# Side-chain replacements in a minibinder for a PadR family regulator

Our target is a PadR family transcriptional regulator from an unclassified Brevundimonas, possibly just one domain of it: MFGGRGGPGRRMFGPGDLRIVALALIEKEPRHGYDLIKAIETMFGGAYAPSPGVVYPTLSMLADEGLIAGIEDAAGKRIFSLTEAGQTWLDENRTAVDGVMQRMALAARLISGEQTPDVVKEALHTLRQAVIMKPGDWSDPETAKVVEALMKAVREISGQ

Our starting point is this 64-residue minibinder: PSPSEGIKSPADFFAILARFAIENGVSPEIIAGFLSGNDDDKEDAMDEFAETYPDLYKDFFSLL

Folding the sequences together gives this model.
Amino acid sequence: MFGGRGGPGRRMFGPGDLRIVALALIEKEPRHGYDLIKAIETMFGGAYAPSPGVVYPTLSMLADEGLIAGIEDAAGKRIFSLTEAGQTWLDENRTAVDGVMQRMALAARLISGEQTPDVVKEALHTLRQAVIMKPGDWSDPETAKVVEALMKAVREISGQ
Amino acid sequence: PSPSEGIKSPADFFAILARFAIENGVSPEIIAGFLSGNDDDKEDAMDEFAETYPDLYKDFFSLL
Repeated sequence: MFGGRGGPGRRMFGPGDLRIVALALIEKEPRHGYDLIKAIETMFGGAYAPSPGVVYPTLSMLADEGLIAGIEDAAGKRIFSLTEAGQTWLDENRTAVDGVMQRMALAARLISGEQTPDVVKEALHTLRQAVIMKPGDWSDPETAKVVEALMKAVREISGQ
Repeated sequence: PSPSEGIKSPADFFAILARFAIENGVSPEIIAGFLSGNDDDKEDAMDEFAETYPDLYKDFFSLL
């Protein structure tokens, strides 16, 4: 008998992703460890929450590295806040941080059951087939042409 | 210092949770799950613990 933690979302995070998500969420505001778990769950619409058995060691490692600091609040619970070193790390790695957060937002949409219309799915399959069946060699100029065509589509879809 | 300060691995977390569960009379089946060598069993036990003992679940996390 498996609950929500045993579903497709059990391994949402690749190596290092949880570290970055934790830092990004603590950057927004200081958090207790359990509140961090709930914040991640909310990010996924309730469909996924990371294991406390993974989150708390991750917080300990971030604290050992000096990127966050834990202080007891008035109730005796440990609250984590970003250190100056943690803020510097986030600023210096902003592109990677934004990439991780965007991948998590995509994953959250997929888990929430958001669905692409069938006609768009069919167009994506046709696109994939066109790339697979491309005649000729993958010379550098031909590769660049295909990449540009694909990136043009990406920009038009995202409204850039 | 907070008990969470010594949690360096999932095993550390579940050991502390199991001690808390033993001290509070949680069912032996759930405690055995926390101490299983199988990660899926640990997580299933955590889900059952949260469902069966919601007040103790909240109490435990208030200590961390």

The site combines a helical surface, including the target's Tyr34, Pro52, Gly53, Tyr56 and Pro57, with a strand bearing Arg78 and an arginine-rich stretch near the N-terminus. Every structure and outcome here is a prediction, with no measured affinity behind it. Each design modifies the binder that leads at that point, which we call the incumbent.

## Design 1: Ser9Met

The binder carrying Ser9Met is predicted to bind far less well than the incumbent. Ser9, in the binder's opening loop, only grazes the target's Gly53 and Pro57. With methionine, no reliable pose emerges, so we can only infer that a long side chain is hard to accommodate here.

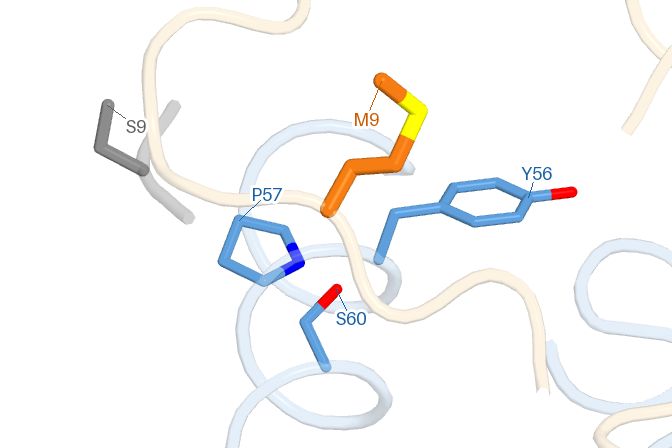
Ser9Met overlaid on the earlier pose near target Tyr56, Pro57 and Ser60, with the old side chain gray, the new one orange and target residues blue. Only one of the repeated predictions is pictured each time, with dashes for its possible hydrogen bonds; a bond that most other predictions lack is treated as absent in the text.

## Design 2: Glu43Gln and Phe61Tyr

With Glu43Gln and Phe61Tyr, the complex is expected to be less stable. Glu43, in helix 3, lies against the target's Arg10 and hydrogen-bonds to Ser51. Phe61, in helix 4, nestles among the target's Tyr34, Pro52 and Tyr56. The pose becomes uncertain, and either the lost charge or the added hydroxyl could be responsible.

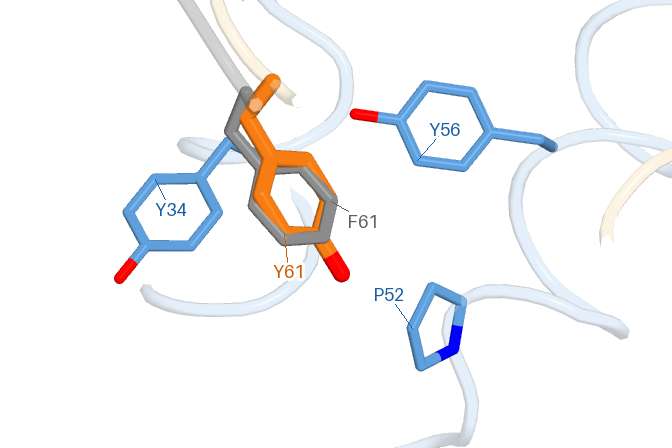
Phe61Tyr with target Tyr34, Pro52 and Tyr56.

## Design 3: Asp47Glu

Next comes Asp47Glu, which stands about level with the incumbent in predicted binding. Asp47, in helix 3, forms a salt bridge with the target's Arg5, while the longer glutamate finds no lasting partner. That bridge seems dispensable, and we keep the incumbent.

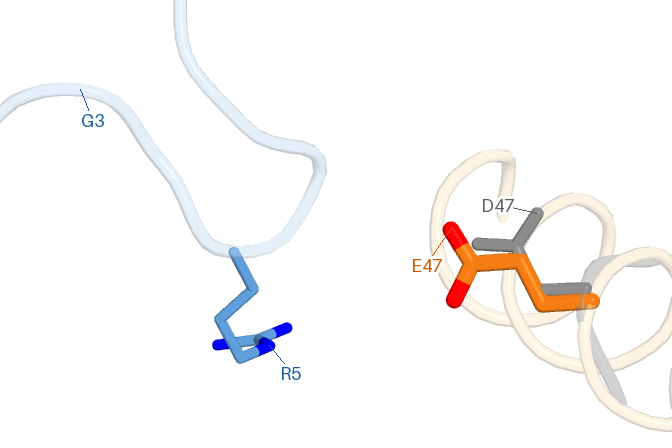
Asp47Glu with target Gly3 and Arg5.

## Design 4: Pro10Ser and Phe14Gln

Pro10Ser and Phe14Gln make the modelled binder far less sticky. Both sit in helix 1, where Pro10 rests on the target's Gly53 and Phe14 brushes Ser51 and Gly53. The variant has no dependable pose. Glycine leaves a flat surface that nonpolar groups can cover, so polar replacements may suit it poorly, though we cannot separate their effects.

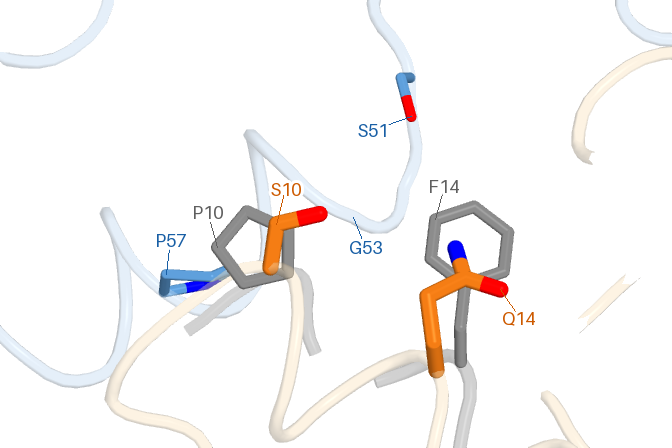
Pro10Ser and Phe14Gln with target Ser51, Gly53 and Pro57.

## Design 5: Lys58Glu

A binder with Lys58Glu roughly matches the incumbent in predicted binding. Neither side chain at this helix 4 position holds on to the target, which may explain why reversing the charge matters so little. Elsewhere, the binder's Asp44 loses its salt bridge to target Arg10 without evident cost. The incumbent stays.

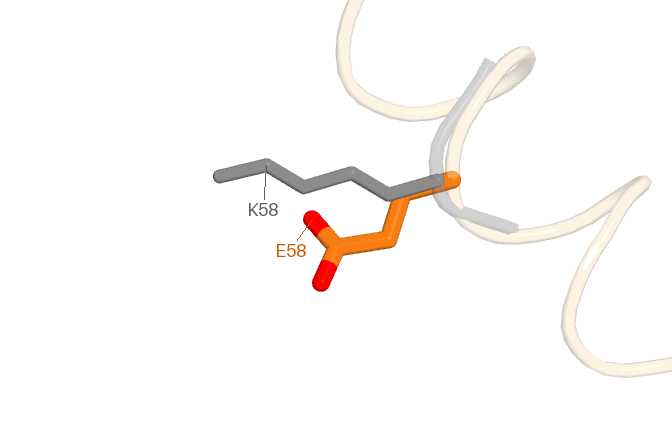
Lys58Glu, with no target residue near enough to draw.

## Design 6: Phe13Val

If the binder acquires Phe13Val, the computed complex is about as stable as before. Phe13, in helix 1, covers the target's Pro52, Gly53 and Tyr56; the smaller valine meets Gly53 and Pro57. Other contacts shift, with the binder's Phe61 gaining a backbone hydrogen bond to target Tyr34. The ring appears optional, but we retain it.

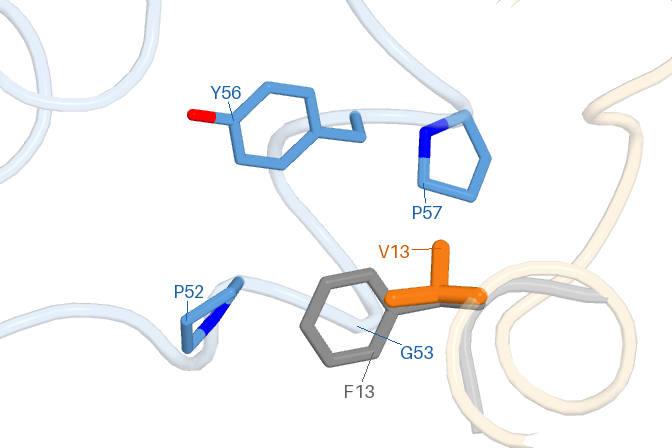
Phe13Val with target Pro52, Gly53, Tyr56 and Pro57.

## Design 7: Ser9Gly and Leu64Ala

The pair Ser9Gly and Leu64Ala ranks far below the incumbent in predicted binding. Glycine may loosen the opening loop, while alanine removes most of the terminal leucine side chain that leans on the target's Tyr56. We have no trustworthy pose, and cannot say which replacement matters more.

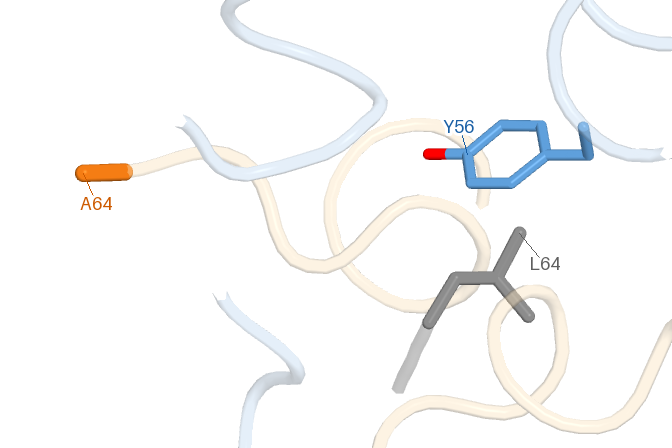
Leu64Ala overlaid on the earlier pose beside target Tyr56.

## Design 8: Ser62Asp

Ser62Asp renders the binder stickier in the prediction. Ser62, in helix 4, hardly reaches the target's Lys77, whereas aspartate lies against it and forms a salt bridge. The binder's Glu5 also gains a bridge to target Arg78. Matching the charge of this basic patch plausibly explains the gain, and this becomes our incumbent.

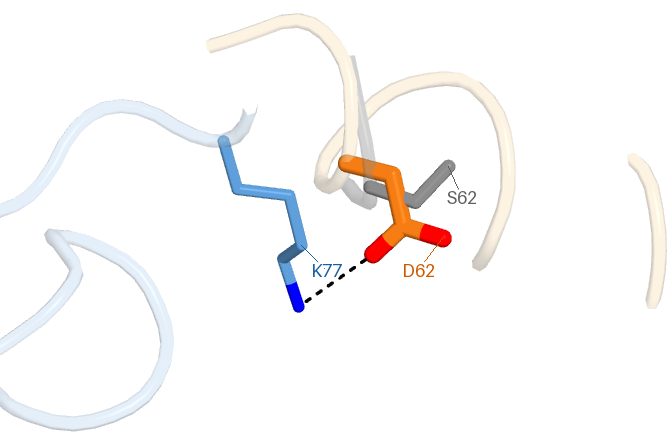
Ser62Asp beside target Lys77.

## Design 9: Ser2His

The binder carrying Ser2His is predicted to outperform that incumbent. Ser2, in the opening loop, contacts only the target's Arg78. Histidine keeps that contact, reaches Glu72 and hydrogen-bonds to the backbone of Gly76, as suits a ring that can both pack and bond. The binder's Leu64 gains a backbone-to-backbone hydrogen bond with Arg78, although Glu5 loses its bridge. We carry His2 forward.

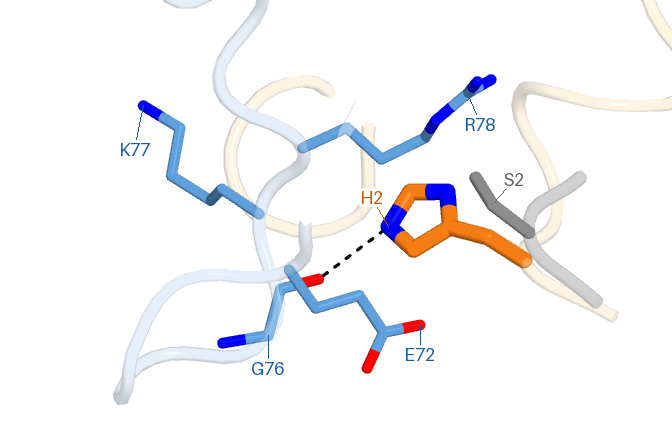
Ser2His with target Glu72, Gly76, Lys77 and Arg78.

## Design 10: His2Gln and Met46Tyr

Given His2Gln and Met46Tyr, we expect a far less stable complex. Glutamine hydrogen-bonds to the target's Glu72 but gives up Gly76 and Arg78, and the binder's Ser4 also loses its hydrogen bond to Arg78. In helix 3, tyrosine sits against target Pro52 as methionine does. The lost contacts suggest position 2, but tyrosine's bulk may contribute.

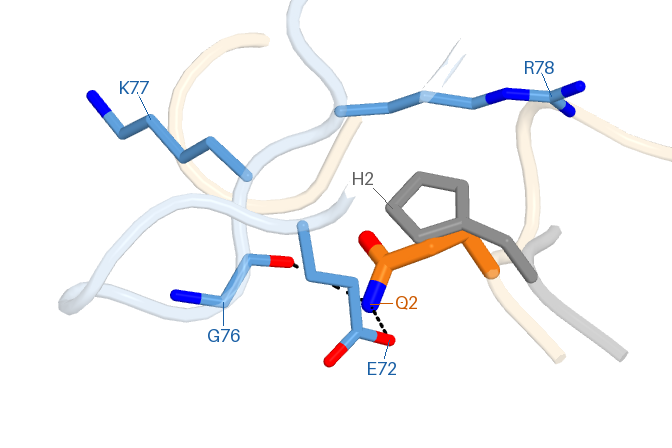
His2Gln with target Glu72, Gly76, Lys77 and Arg78.

## Design 11: Glu43Asp

For Glu43Asp, predicted binding stands about even with the incumbent. The shorter acid stays against the target's Arg10 and trades the hydrogen bond with Ser51 for a salt bridge with Arg11. Among these arginines, either length seems serviceable. We keep Glu43.

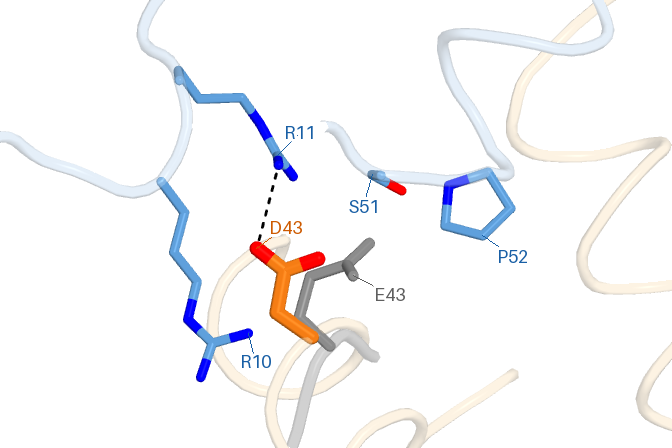
Glu43Asp with target Arg10, Arg11, Ser51 and Pro52.

## Design 12: His2Glu

His2Glu leaves the modelled binder far less sticky. Glutamate keeps none of histidine's contacts with the target's Glu72, Gly76 and Arg78, and the backbone bond from the binder's Leu64 to Arg78 disappears. Repulsion from Glu72 may add to the loss of the ring.

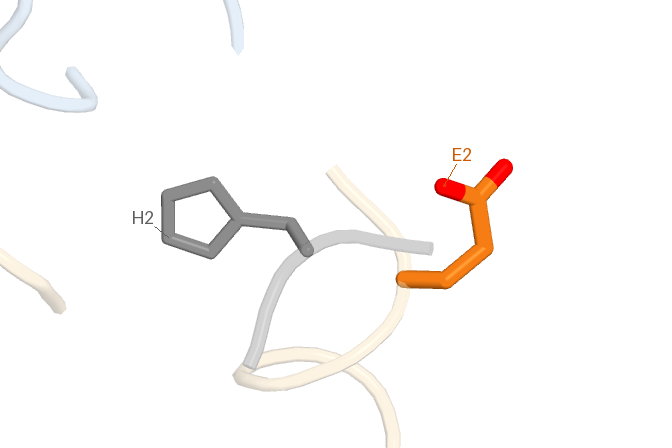
His2Glu with the old binder overlaid on the new pose and no target residue near enough to draw.

## Design 13: Ser9Thr and Met46Asn

With Ser9Thr and Met46Asn, the binder is predicted to outperform the incumbent. Threonine skims the target's Gly53 and Pro57 just as serine does, while asparagine touches Pro52 more lightly than methionine. The binder's Phe14 settles onto Gly53, and its Tyr57 stops packing against target Tyr34. These contacts neither clearly explain the gain nor single out one replacement. Both enter the incumbent.

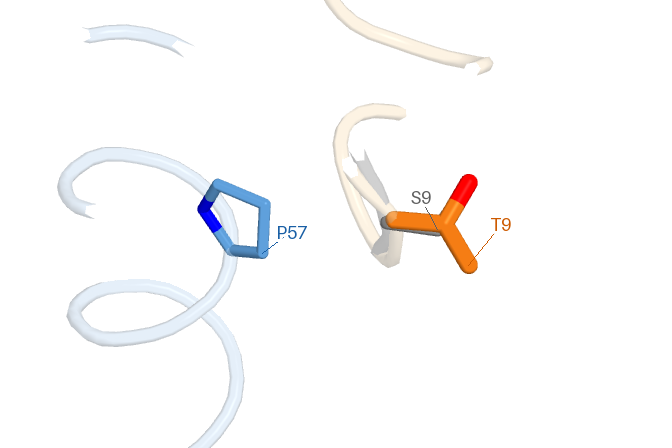
Ser9Thr beside target Pro57.

## Design 14: Ser4Glu

Once the binder acquires Ser4Glu, the computed complex is less stable. In the opening loop, glutamate swaps serine's hydrogen bond to the target's Arg78 for a salt bridge, and also meets Tyr56 and Phe80. But the binder's His2 and Leu64 lose their hydrogen bonds to the target backbone. A new salt bridge can apparently cost more nearby than it earns.

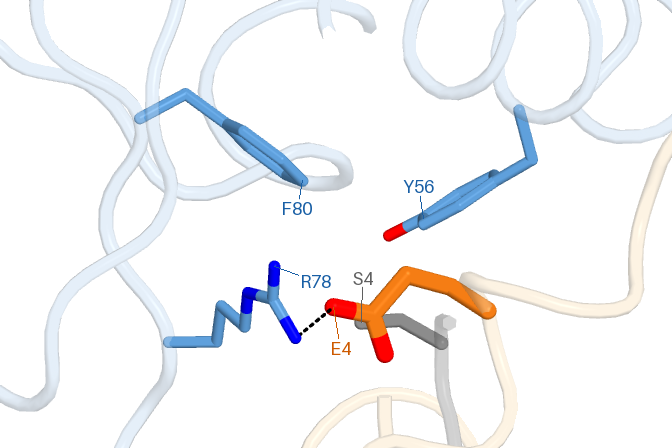
Ser4Glu with target Tyr56, Arg78 and Phe80.

## Design 15: Phe61Met

Phe61Met ranks below the incumbent in predicted binding. Methionine still meets the target's Tyr34, Pro52 and Tyr56, but the backbone hydrogen bond that Phe61 makes to His32 is gone. Binder Phe14 leaves Gly53, and binder Asp47 loses a salt bridge it now has with Arg10. A rigid ring may seat the binder better than a flexible chain.

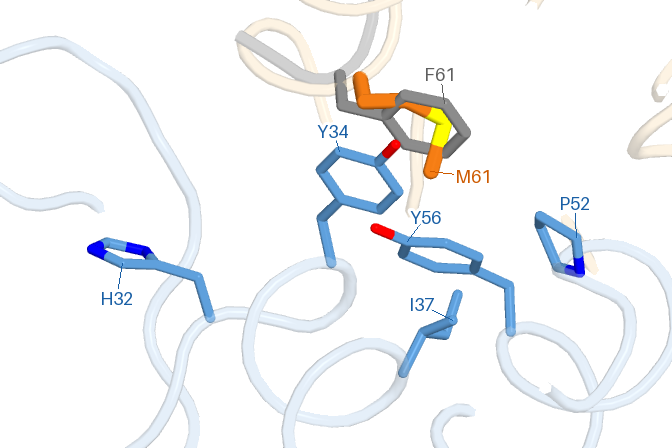
Phe61Met with target His32, Tyr34, Ile37, Pro52 and Tyr56.

## Design 16: Phe61Met and Leu63Tyr

Together, Phe61Met and Leu63Tyr make the modelled binder about as sticky as the incumbent. Met61 keeps the same packing partners, with a backbone hydrogen bond to target Tyr56 instead of His32. Leu63, in helix 4, has no stable contact, while tyrosine grazes the target's Gly76 and Arg78. The binder's His2 leaves Glu72 and Gly76 and hydrogen-bonds to Arg78. Since Phe61Met alone falls short, Tyr63 seems to compensate, perhaps indirectly. The incumbent stays.

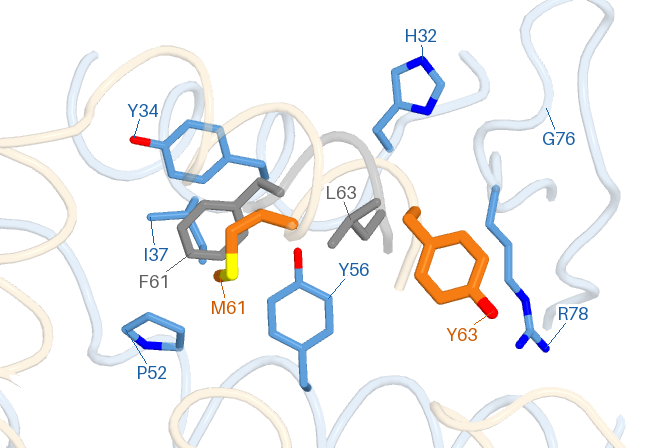
Phe61Met and Leu63Tyr with target His32, Tyr34, Pro52, Tyr56, Gly76 and Arg78.

## What this target wants

Our best binder is design 13, carrying Ser2His, Ser9Thr, Met46Asn and Ser62Asp. It has a confidently modelled interface and is predicted to bind far better than the starting design: PHPSEGIKTPADFFAILARFAIENGVSPEIIAGFLSGNDDDKEDANDEFAETYPDLYKDFFDLL

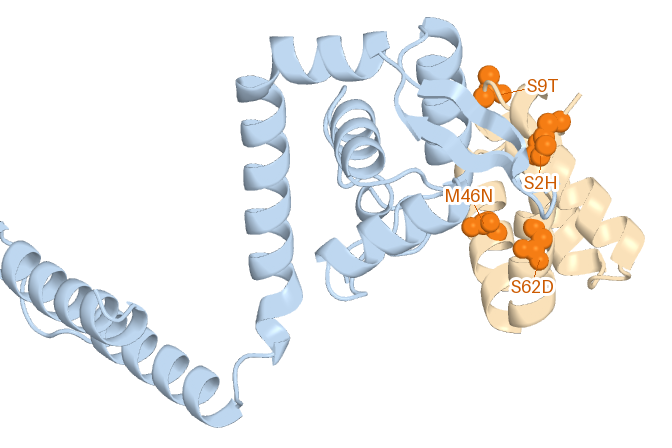
The whole final complex, with the target pale blue, the binder pale orange and side chains changed from the start as orange spheres.

The predictions favor nonpolar cover over the target's helical surface, supplied by the binder's Ile7, Pro10, Phe13, Phe14, Phe61 and Leu64. Valine is tolerated at 13, while position 61 on its own prefers phenylalanine to methionine.

Around that center, they favor Asp62 against the target's Lys77, acids at 43, 44 and 47 facing Arg10, and Lys8 opposite Asp64, though the bridges from 44 and 47 seem individually expendable. The target's strands are best served by His2, a small Ser4 and the backbone of Leu64. Thr9 and Asn46 are supported only as a pair.

The predictions argue against methionine at 9 and glutamate at 2 or 4. They also discourage making positions 10 and 14 polar together, and the pairs Gln43 with Tyr61, Gly9 with Ala64, and Gln2 with Tyr46. Added charge is favored where it finds a partner and leaves the neighboring hydrogen bonds intact.